The surface covered by this binder consists of two helical stretches and their adjoining loops on a chemoreceptor zinc-binding domain-containing protein from Candidatus Competibacteraceae. The binder is an antibody Fv. All structures and outcomes here come from computational prediction, and none is measured.

Target sequence: MPQLINQFINAHLQWISKLTASIYGGQIPDRDTASVDNVCALGKWIHGEGNQLHGNVKGFAELREKHRQFHLAVGQVIDLVNANKVDEAKVEMASGKFRQISGEVVNLLSRLRNSIKGVDMAQ

Starting design: VH: EVKLVESGGGLVKPGGSLKLSCAASGFTISNYWMSWVRQTPEKRLEWVATILRNGGSTYSLDSVKGRFTFFRDNARNTLYLQMSSLRSEDTAMYFCSRLLEFGGSDYWGQGTLVTVSS VL: DVLMTQTPLSLPVGLGDQASISCRSSQSLLFVGIHNILEWYLQKPGQSPKLLIYKASSRDSGVPDRFSGSGSGTDFTLKISRVEAEDLGVYYCFQSEFTPHTFGGGTKLEIK

Structure prediction before any mutation:
Amino acid sequence: MPQLINQFINAHLQWISKLTASIYGGQIPDRDTASVDNVCALGKWIHGEGNQLHGNVKGFAELREKHRQFHLAVGQVIDLVNANKVDEAKVEMASGKFRQISGEVVNLLSRLRNSIKGVDMAQ
Amino acid sequence: EVKLVESGGGLVKPGGSLKLSCAASGFTISNYWMSWVRQTPEKRLEWVATILRNGGSTYSLDSVKGRFTFFRDNARNTLYLQMSSLRSEDTAMYFCSRLLEFGGSDYWGQGTLVTVSS
Amino acid sequence: DVLMTQTPLSLPVGLGDQASISCRSSQSLLFVGIHNILEWYLQKPGQSPKLLIYKASSRDSGVPDRFSGSGSGTDFTLKISRVEAEDLGVYYCFQSEFTPHTFGGGTKLEIK
């Protein structure tokens, strides 16, 4: 379980790299799949097994909501890149809501990992 | 094999016009950002423009705005630079390049020389 | 405009020597705390520039591992661990974070 959450944190950080690549001339992720919260591995886990096993753990509902907000923000950055508004996309990633939401998702994943680890050890 | 070939350079008087071509082979230019870079007689490199993949969006030097027009012909896999109102400071070897992600120019043509002299 | 300052202007070396070239930018090139939008190019005599390093430290495909890039923010270094004859030419750093995109003035690597 803690190793699975570490994988989710790493996958989340790879989104930052994908978006940065698209802002600097790289491939643009598919808007429809990138902007939804139920296609990526973390999203599938949140809406399935993760909810069934850990839905009552403190912060799980907040993680679900911030992860949804993150994918909406990803979609907004992709919209700017597709419209050739690269400078606006840079601002959004560097100092906008995207940066704040991304940090909150990583923080919530870290707290969830610690909460699950604490419960397992209490047995 | 990825290849870029510039052409259309020459000698012109101040105020004159030239049209440069950058013919690409081994890749599809519509999938890439493209760039024009020039090298002065003093060997200084100067970025001129970056042309984004989706139509006519271009970033360029302020000193060439209104004088240089950048465009693509995706059917001919060719990038064009229309120059007008040329000045002596536009004298340079003009290169086109293909951009990687994160801004790297991984392939360059051999350049075409533009000389602006009275 | 972002000023890119390279030192030295000329770097005489013996074959097999280590070489080190500095590039300083007038503004930070670090995007989102992760990516430095800085490149190194080599232009050999009579040739077009060739990409060596992008993102400050990533080698382009086919570039020998004796080339290494380092630094972050405003200070960047290109190192060549063992200079070979094919490495001679003019090295340029380049930033594409800020418009206009700007090159350094060049460093000529030449035989002692």
């Amino acid at each position: 379980m803690p190793q699975l959450i570490n994988q989710f944190i790493n996958a989340h950080l790879q989104w930052i790299s994908k978006l940065t690549a698209s802002i600097y001339g790289g491939q643009i992720p598919d808007r429809d799949t990138a902007s939804v919260d139920n296609v990526c591995a973390l999203g599938k886990w949140i809406h399935g097994e993760g909810n069934q096993l850990h839905g009552n753990v403190k912060g799980f509902a907040e993680l679900r909501e911030k992860h949804r907000q993150f994918h909406l923000a990803v979609g907004q950055v992709i919209d700017l890149v597709n419209a050739n508004k690269v400078d606006e996309a840079k601002v959004e990633m560097a100092s906008g809501k995207f940066r704040q939401i991304s940090g909150e998702v990583v923080n919530l994943l870290s707290r969830l990992r610690n909460s699950i680890k604490g419960v397992d050890m209490a047995q | 094999e990825v290849k870029l070939v510039e052409s259309g350079g020459g000698l012109v008087k101040p105020g004159g016009s030239l049209k440069l071509s950058c013919a690409a082979s081994g890749f599809t230019i519509s999938n890439y950002w493209m760039s024009w870079v020039r090298q002065t007689p003093e060997k200084r490199l100067e970025w001129v423009a970056t042309i984004l993949r989706n139509g006519g969006s271009t970033y360029s030097l302020d000193s060439v705005k209104g004088r240089f027009t950048f465009f693509r012909d995706n059917a001919r896999n060719t990038l064009y630079l229309q120059m007008s109102s040329l000045r002596s400071e536009d004298t340079a070897m003009y290169f086109c390049s293909r951009l990687l992600e994160f801004g790297g120019s991984d392939y360059w043509g051999q350049g075409t020389l533009v000389t602006v002299s009275s | 405009d972002v000023l890119m300052t390279q030192t030295p202007l000329s770097l005489p070396v013996g074959l097999g020597d280590q070489a080190s070239i500095s590039c300083r930018s007038s503004q930070s090139l670090l995007f989102v705390g992760i990516h430095n939008i800085l490149e190194w190019y080599l232009q050999k005599p009579g040739q077009s520039p060739k990409l060596l390093i992008y993102k400050a430290s990533s080698r382009d495909s086919g570039v020998p591992d004796r080339f290494s890039g380092s630094g972050s923010g405003t200070d960047f270094t290109l190192k060549i661990s063992r200079v070979e004859a094919e490495d001679l030419g003019v090295y340029y750093c380049f930033q594409s974070e800020f418009t206009p995109h700007t090159f350094g003035g060049g460093t000529k690597l030449e035989i002692k």

The prefixes H: and L: mark the binder's heavy and light chains, and unprefixed residues belong to the target. Numbering is sequential along each chain. At the start, Tyr24 is surrounded: H:Trp33, L:Phe31 and L:Ile37 lie against it, L:Glu97 hydrogen-bonds to it, and H:Gly103 pairs with its backbone.

Swapping in L:H35F is predicted to give a stronger binder. The histidine in CDR-L1 touches only Thr20, whereas phenylalanine also reaches Ile16 and Ser17. A larger, nonpolar ring probably covers this face of the helix better. The mutant becomes the working design.

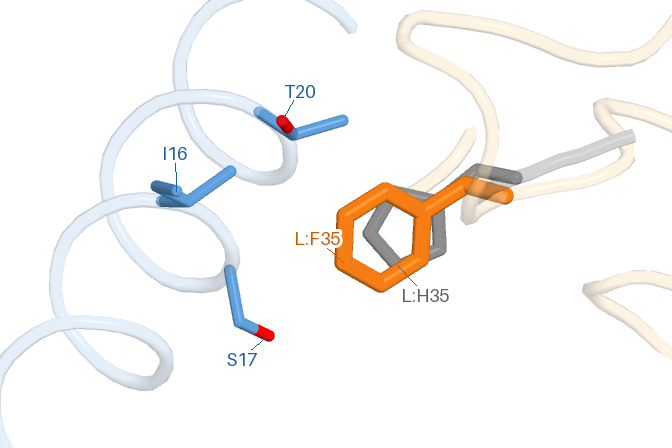
L:H35F beside Ile16, Ser17 and Thr20, with the old side chain in gray, the new one in orange and target residues in blue. The close-ups each come from a single predicted structure, whose polar contacts are dashed; the discussion ignores those that don't recur across predictions.

With H:W33R and H:Y59F in place, the binder is predicted to underperform the working design badly. The CDR-H1 tryptophan rests on Tyr24, Gly25 and Val86, and the CDR-H2 tyrosine on Val86, but the mutant cannot be placed reliably. Arginine may bring an unwelcome charge to a largely nonpolar patch, although its effect is not isolated. Neither mutation is kept.

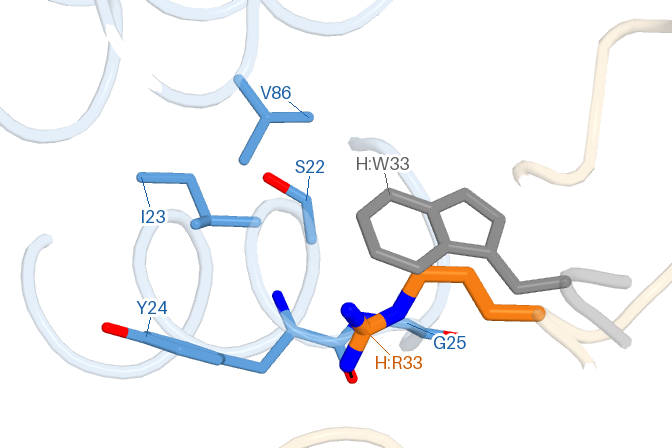
H:W33R with Ser22, Ile23, Tyr24, Gly25 and Val86.

For H:S57E, H:F102I and H:G103L together, predicted binding goes down sharply. Beforehand, H:Ser57 hydrogen-bonds to Asn84, while in CDR-H3 H:Phe102 covers Thr20 and Ala21 and H:Gly103 bonds to the Tyr24 backbone. No dependable complex emerges afterwards. Such a close backbone approach may leave no room for leucine, but any of the three could contribute, and all are discarded.

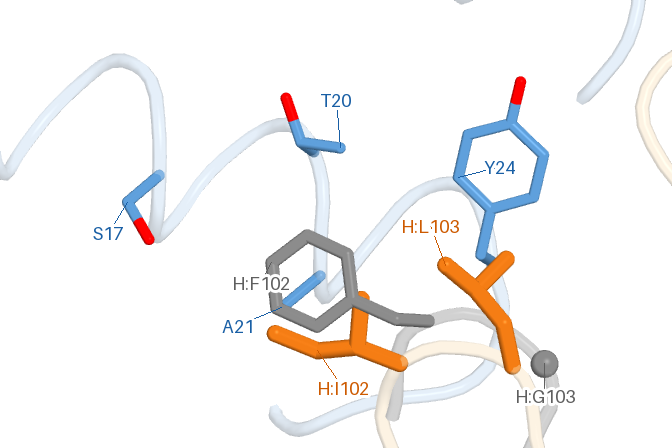
H:F102I and H:G103L with Ser17, Thr20, Ala21 and Tyr24.

Modelled affinity following H:R53I, H:F102W and L:F31L decreases greatly. In the working design, H:Arg53 hydrogen-bonds to the backbone of Gly25 and Gly26, H:Phe102 lies on the helix, and L:Phe31 spans Thr20, Tyr24, Lys90 and Met93. The mutant's contacts are uncertain. Isoleucine cannot supply arginine's side-chain hydrogen bonds, and both replacements for phenylalanine may fit poorly. The working design stands.

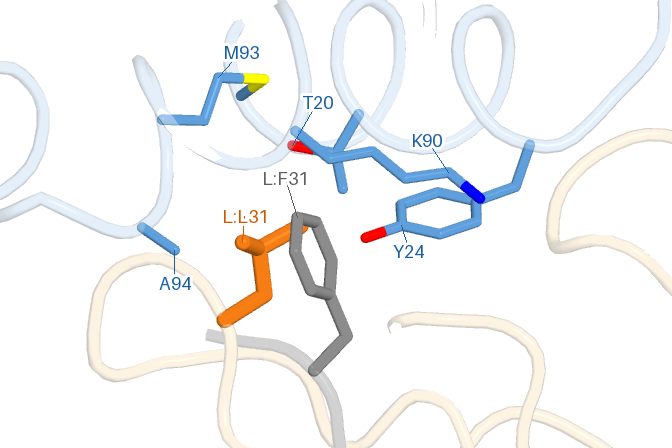
L:F31L among Thr20, Tyr24, Lys90, Met93 and Ala94.

Introducing H:N54Y and H:F102Q is expected to leave a far weaker binder. H:Asn54 in CDR-H2 only grazes Asn82 and Asn84, whereas H:Phe102 sits against Thr20 and Ala21. Trading that ring for a flexible, polar amide is a plausible cause, though there is no trustworthy mutant complex to show it. The pair is dropped.

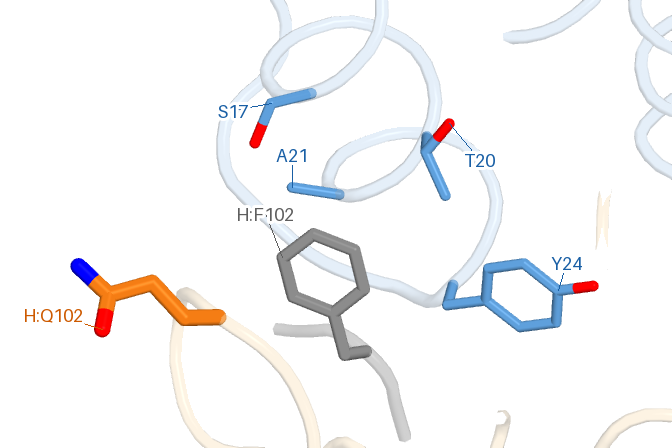
H:F102Q laid onto the earlier design's pose, with Ser17, Thr20, Ala21 and Tyr24.

Carrying H:L52G, H:L100F and H:G103E, the binder falls far short of the working design in the prediction. Originally H:Leu52 contacts Asn84, H:Leu100 brushes Tyr24 and Gly25, and H:Gly103 pairs with Tyr24. The mutant, whose placement is unresolved, is set aside. It removes one contacting side chain and adds bulk and charge to CDR-H3, which may crowd the approach to Tyr24.

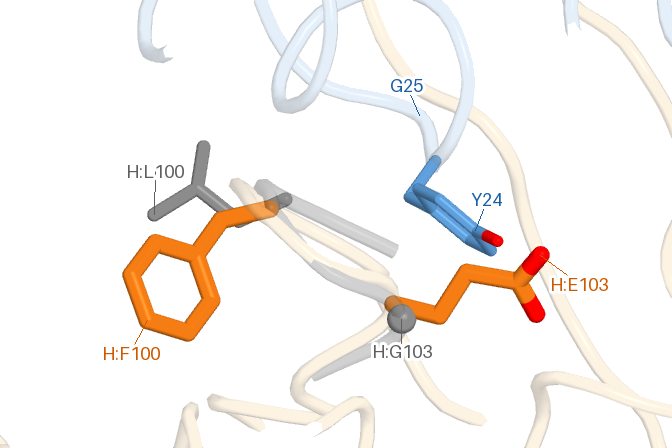
H:L100F and H:G103E near Tyr24 and Gly25.

With L:F35W and L:I37L, computed binding drops steeply. L:Phe35 covers Ile16, Ser17 and Thr20, and L:Ile37 leans on Tyr24, but the new residues cannot be assigned contacts with confidence. The indole may be too large, or leucine's different branching may disturb the fit around Tyr24. Neither is carried forward.

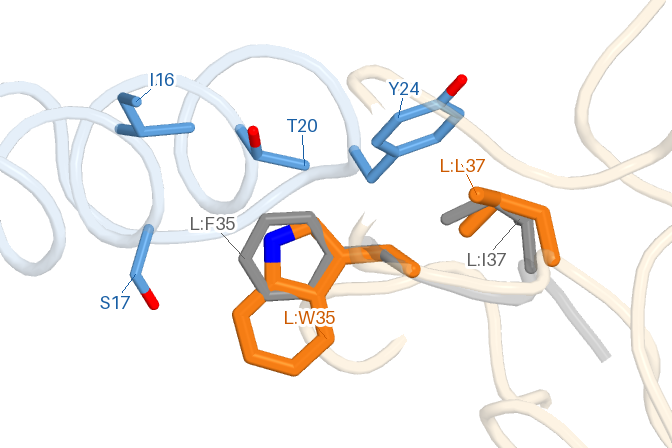
L:F35W and L:I37L with Ile16, Ser17, Thr20 and Tyr24.

Relative to the working design, predicted affinity after H:L52I, H:G55P and L:I37Q decreases. Leucine's contact with Asn84 gives way to an isoleucine that only skims Asn84 and Val86, and the proline adds just a glancing touch on Asn84. Glutamine still meets Tyr24, while L:Val32 loses Ala94. Looser packing in both chains may explain the decline, and the mutant is not retained.

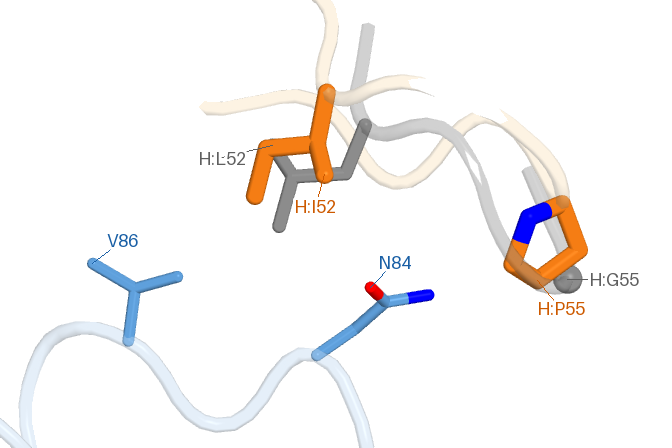
H:L52I and H:G55P beside Asn84 and Val86.

Swapping in H:N54T is predicted to leave an about equally good binder. Asparagine's marginal contacts with Asn82 and Asn84 are replaced by a backbone hydrogen bond to Asn84. That bond brings no evident benefit, suggesting that one small polar side chain serves much like another here. The working design keeps asparagine.

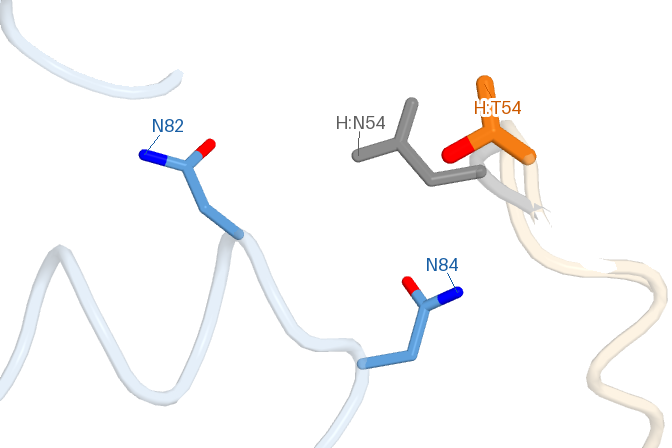
H:N54T beside Asn82 and Asn84.

With H:F102I and L:F31L in place, the binder is modelled to perform far below the working design. One ring normally covers Thr20 and Ala21, and the other bridges the two helical stretches. Without them, no convincing binding position is found. Smaller, branched side chains may fail to reproduce the broad contact of a ring, but the two effects cannot be separated. Both phenylalanines stay.

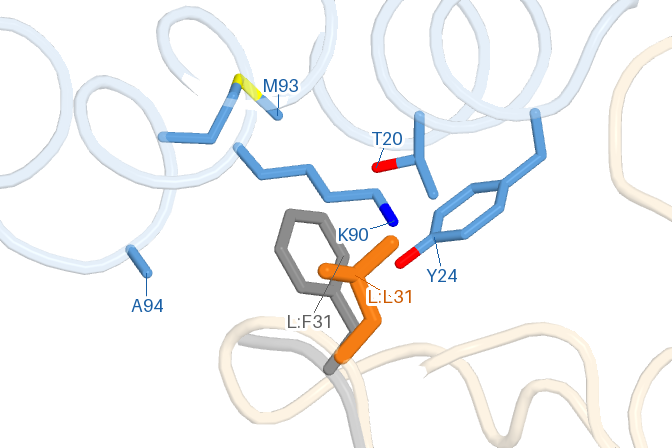
L:F31L laid onto the earlier design's pose, with Thr20, Tyr24, Lys90, Met93 and Ala94.

For H:N54Y with H:L100S, predicted binding goes up. Two marginal contacts become hydrogen bonds: H:Tyr54 reaches Asn82, and the H:Ser100 backbone pairs with that of Gly26. H:Arg53 also gains a backbone hydrogen bond to Asn84, while L:Glu97 loses one to Lys90. Tyrosine's length may help, and the small serine may let CDR-H3 settle against the target loop. Both enter the working design. The tolerance of tyrosine here also points to H:F102Q as the likelier liability in the earlier pair.

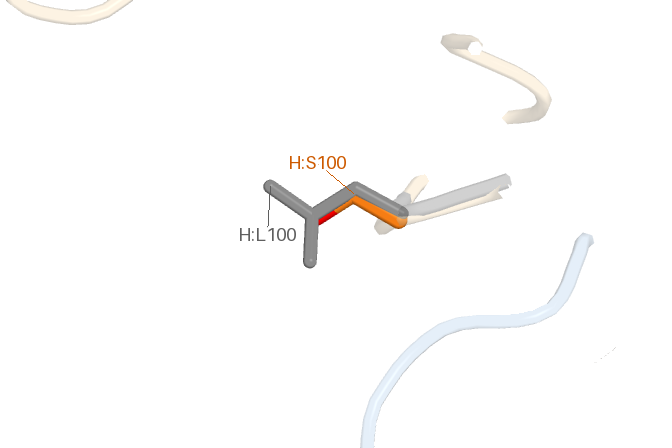
H:L100S, with no target residue close enough to be drawn.

Computed affinity following H:S57N is roughly maintained. Serine already lies against Asn84, and asparagine keeps that contact while adding a hydrogen bond. Such a bond may do little more than replace one to water. The mutation is not adopted.

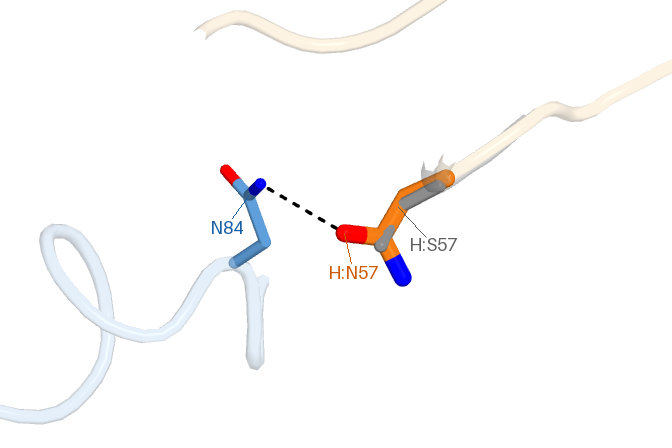
H:S57N beside Asn84.

Introducing H:W33M, L:V32I and L:H101K is expected to make a stronger binder. Methionine keeps only Gly25 from tryptophan's contacts with Ile23, Tyr24, Gly25 and Val86. L:Ile32 meets Met93 and Ala94 as valine does, and neither L:His101 nor L:Lys101 in CDR-L3 engages the target steadily. Nearby, H:Arg53 gains a hydrogen bond to the Ser22 backbone and contact with Gly25, and H:Tyr54 settles against Asn82, while H:Ser57 leaves Asn84. A slimmer, still nonpolar methionine may allow CDR-H2 to reseat, but no single mutation can be credited. All three join the working design.

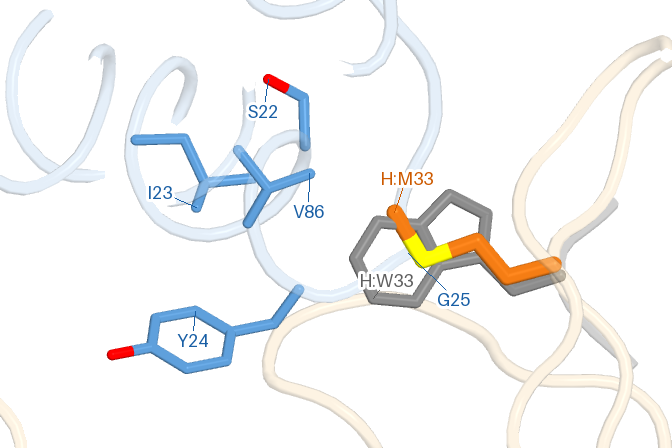
H:W33M with Ser22, Ile23, Tyr24, Gly25 and Val86.

With H:F102P alone, the binder is predicted to underperform the working design. Phenylalanine here covers Ser17, Thr20 and Ala21 and forms a backbone hydrogen bond with Ala21. Proline, lacking both the aromatic ring and a backbone NH, only grazes Ala21 and Gly26. The contacts of H:Tyr54 with Asn82 and H:Glu101 with Ala21 also diminish. New contacts elsewhere with Gly25, Gln27 and Val86 apparently do not compensate, and phenylalanine is retained.

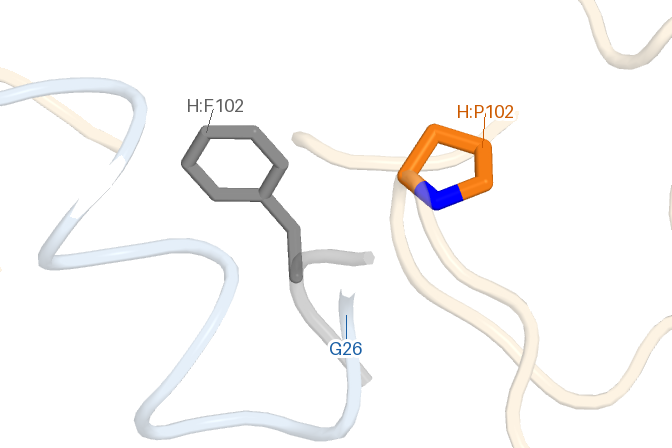
H:F102P near Gly26, with the old binder laid onto the new pose.

For H:Y59W with H:S100D, modelled binding stays about level. Tryptophan exchanges tyrosine's hydrogen bond to Asp87 for packing against Val86, possibly an even trade. Aspartate preserves the bond to Gly26, which uses only backbone atoms. The working design is unchanged.

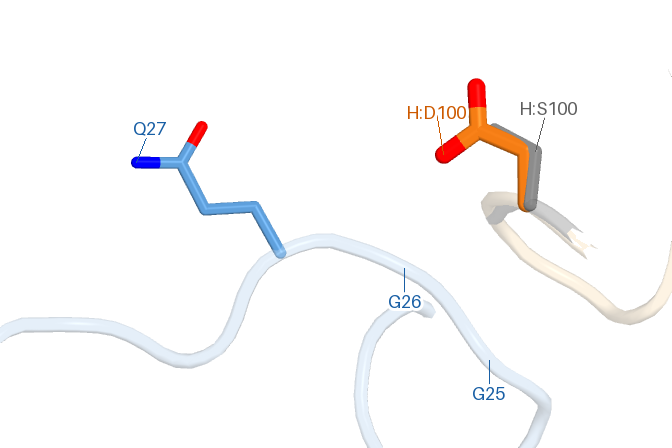
H:S100D with Gly25, Gly26 and Gln27.

The best design overall carries H:W33M, H:N54Y, H:L100S, L:V32I, L:H35F and L:H101K. It is predicted to bind far better than the starting design, and its interface is modelled with confidence.

Final design: VH: EVKLVESGGGLVKPGGSLKLSCAASGFTISNYMMSWVRQTPEKRLEWVATILRYGGSTYSLDSVKGRFTFFRDNARNTLYLQMSSLRSEDTAMYFCSRLSEFGGSDYWGQGTLVTVSS VL: DVLMTQTPLSLPVGLGDQASISCRSSQSLLFIGIFNILEWYLQKPGQSPKLLIYKASSRDSGVPDRFSGSGSGTDFTLKISRVEAEDLGVYYCFQSEFTPKTFGGGTKLEIK

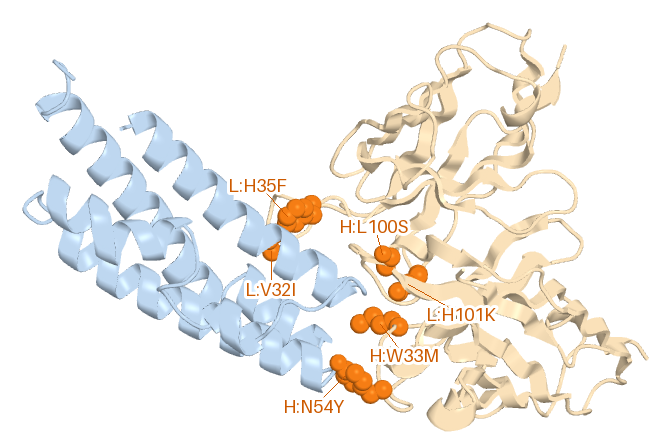
The whole final complex, with the target in pale blue, the binder in pale orange and side chains that differ from the start as orange spheres.

The predictions favor aromatic cover of the helix from Ile16 to Tyr24. Single mutations support phenylalanine over histidine at L:35 and over proline at H:102, while the case for L:Phe31, which bridges to Lys90 and Met93, rests on combined mutants. Every improved design also retains H:Gly103 and L:Ile37 at Tyr24, the salt bridge from L:Glu97 to Lys90, and H:Arg53 as a hydrogen-bond donor to the glycine loop. Around this core, the favored combinations pair a tyrosine at H:54 that reaches Asn82 with a small polar residue at H:100, and keep H:33 and L:32 nonpolar.

The predictions disfavor mutants that replace these phenylalanines, enlarge H:Gly103, put arginine at H:33, or alter H:Leu52 or L:Ile37, although most of those changes are tested only in company. An added hydrogen bond to Asn84 is not by itself enough to improve predicted binding.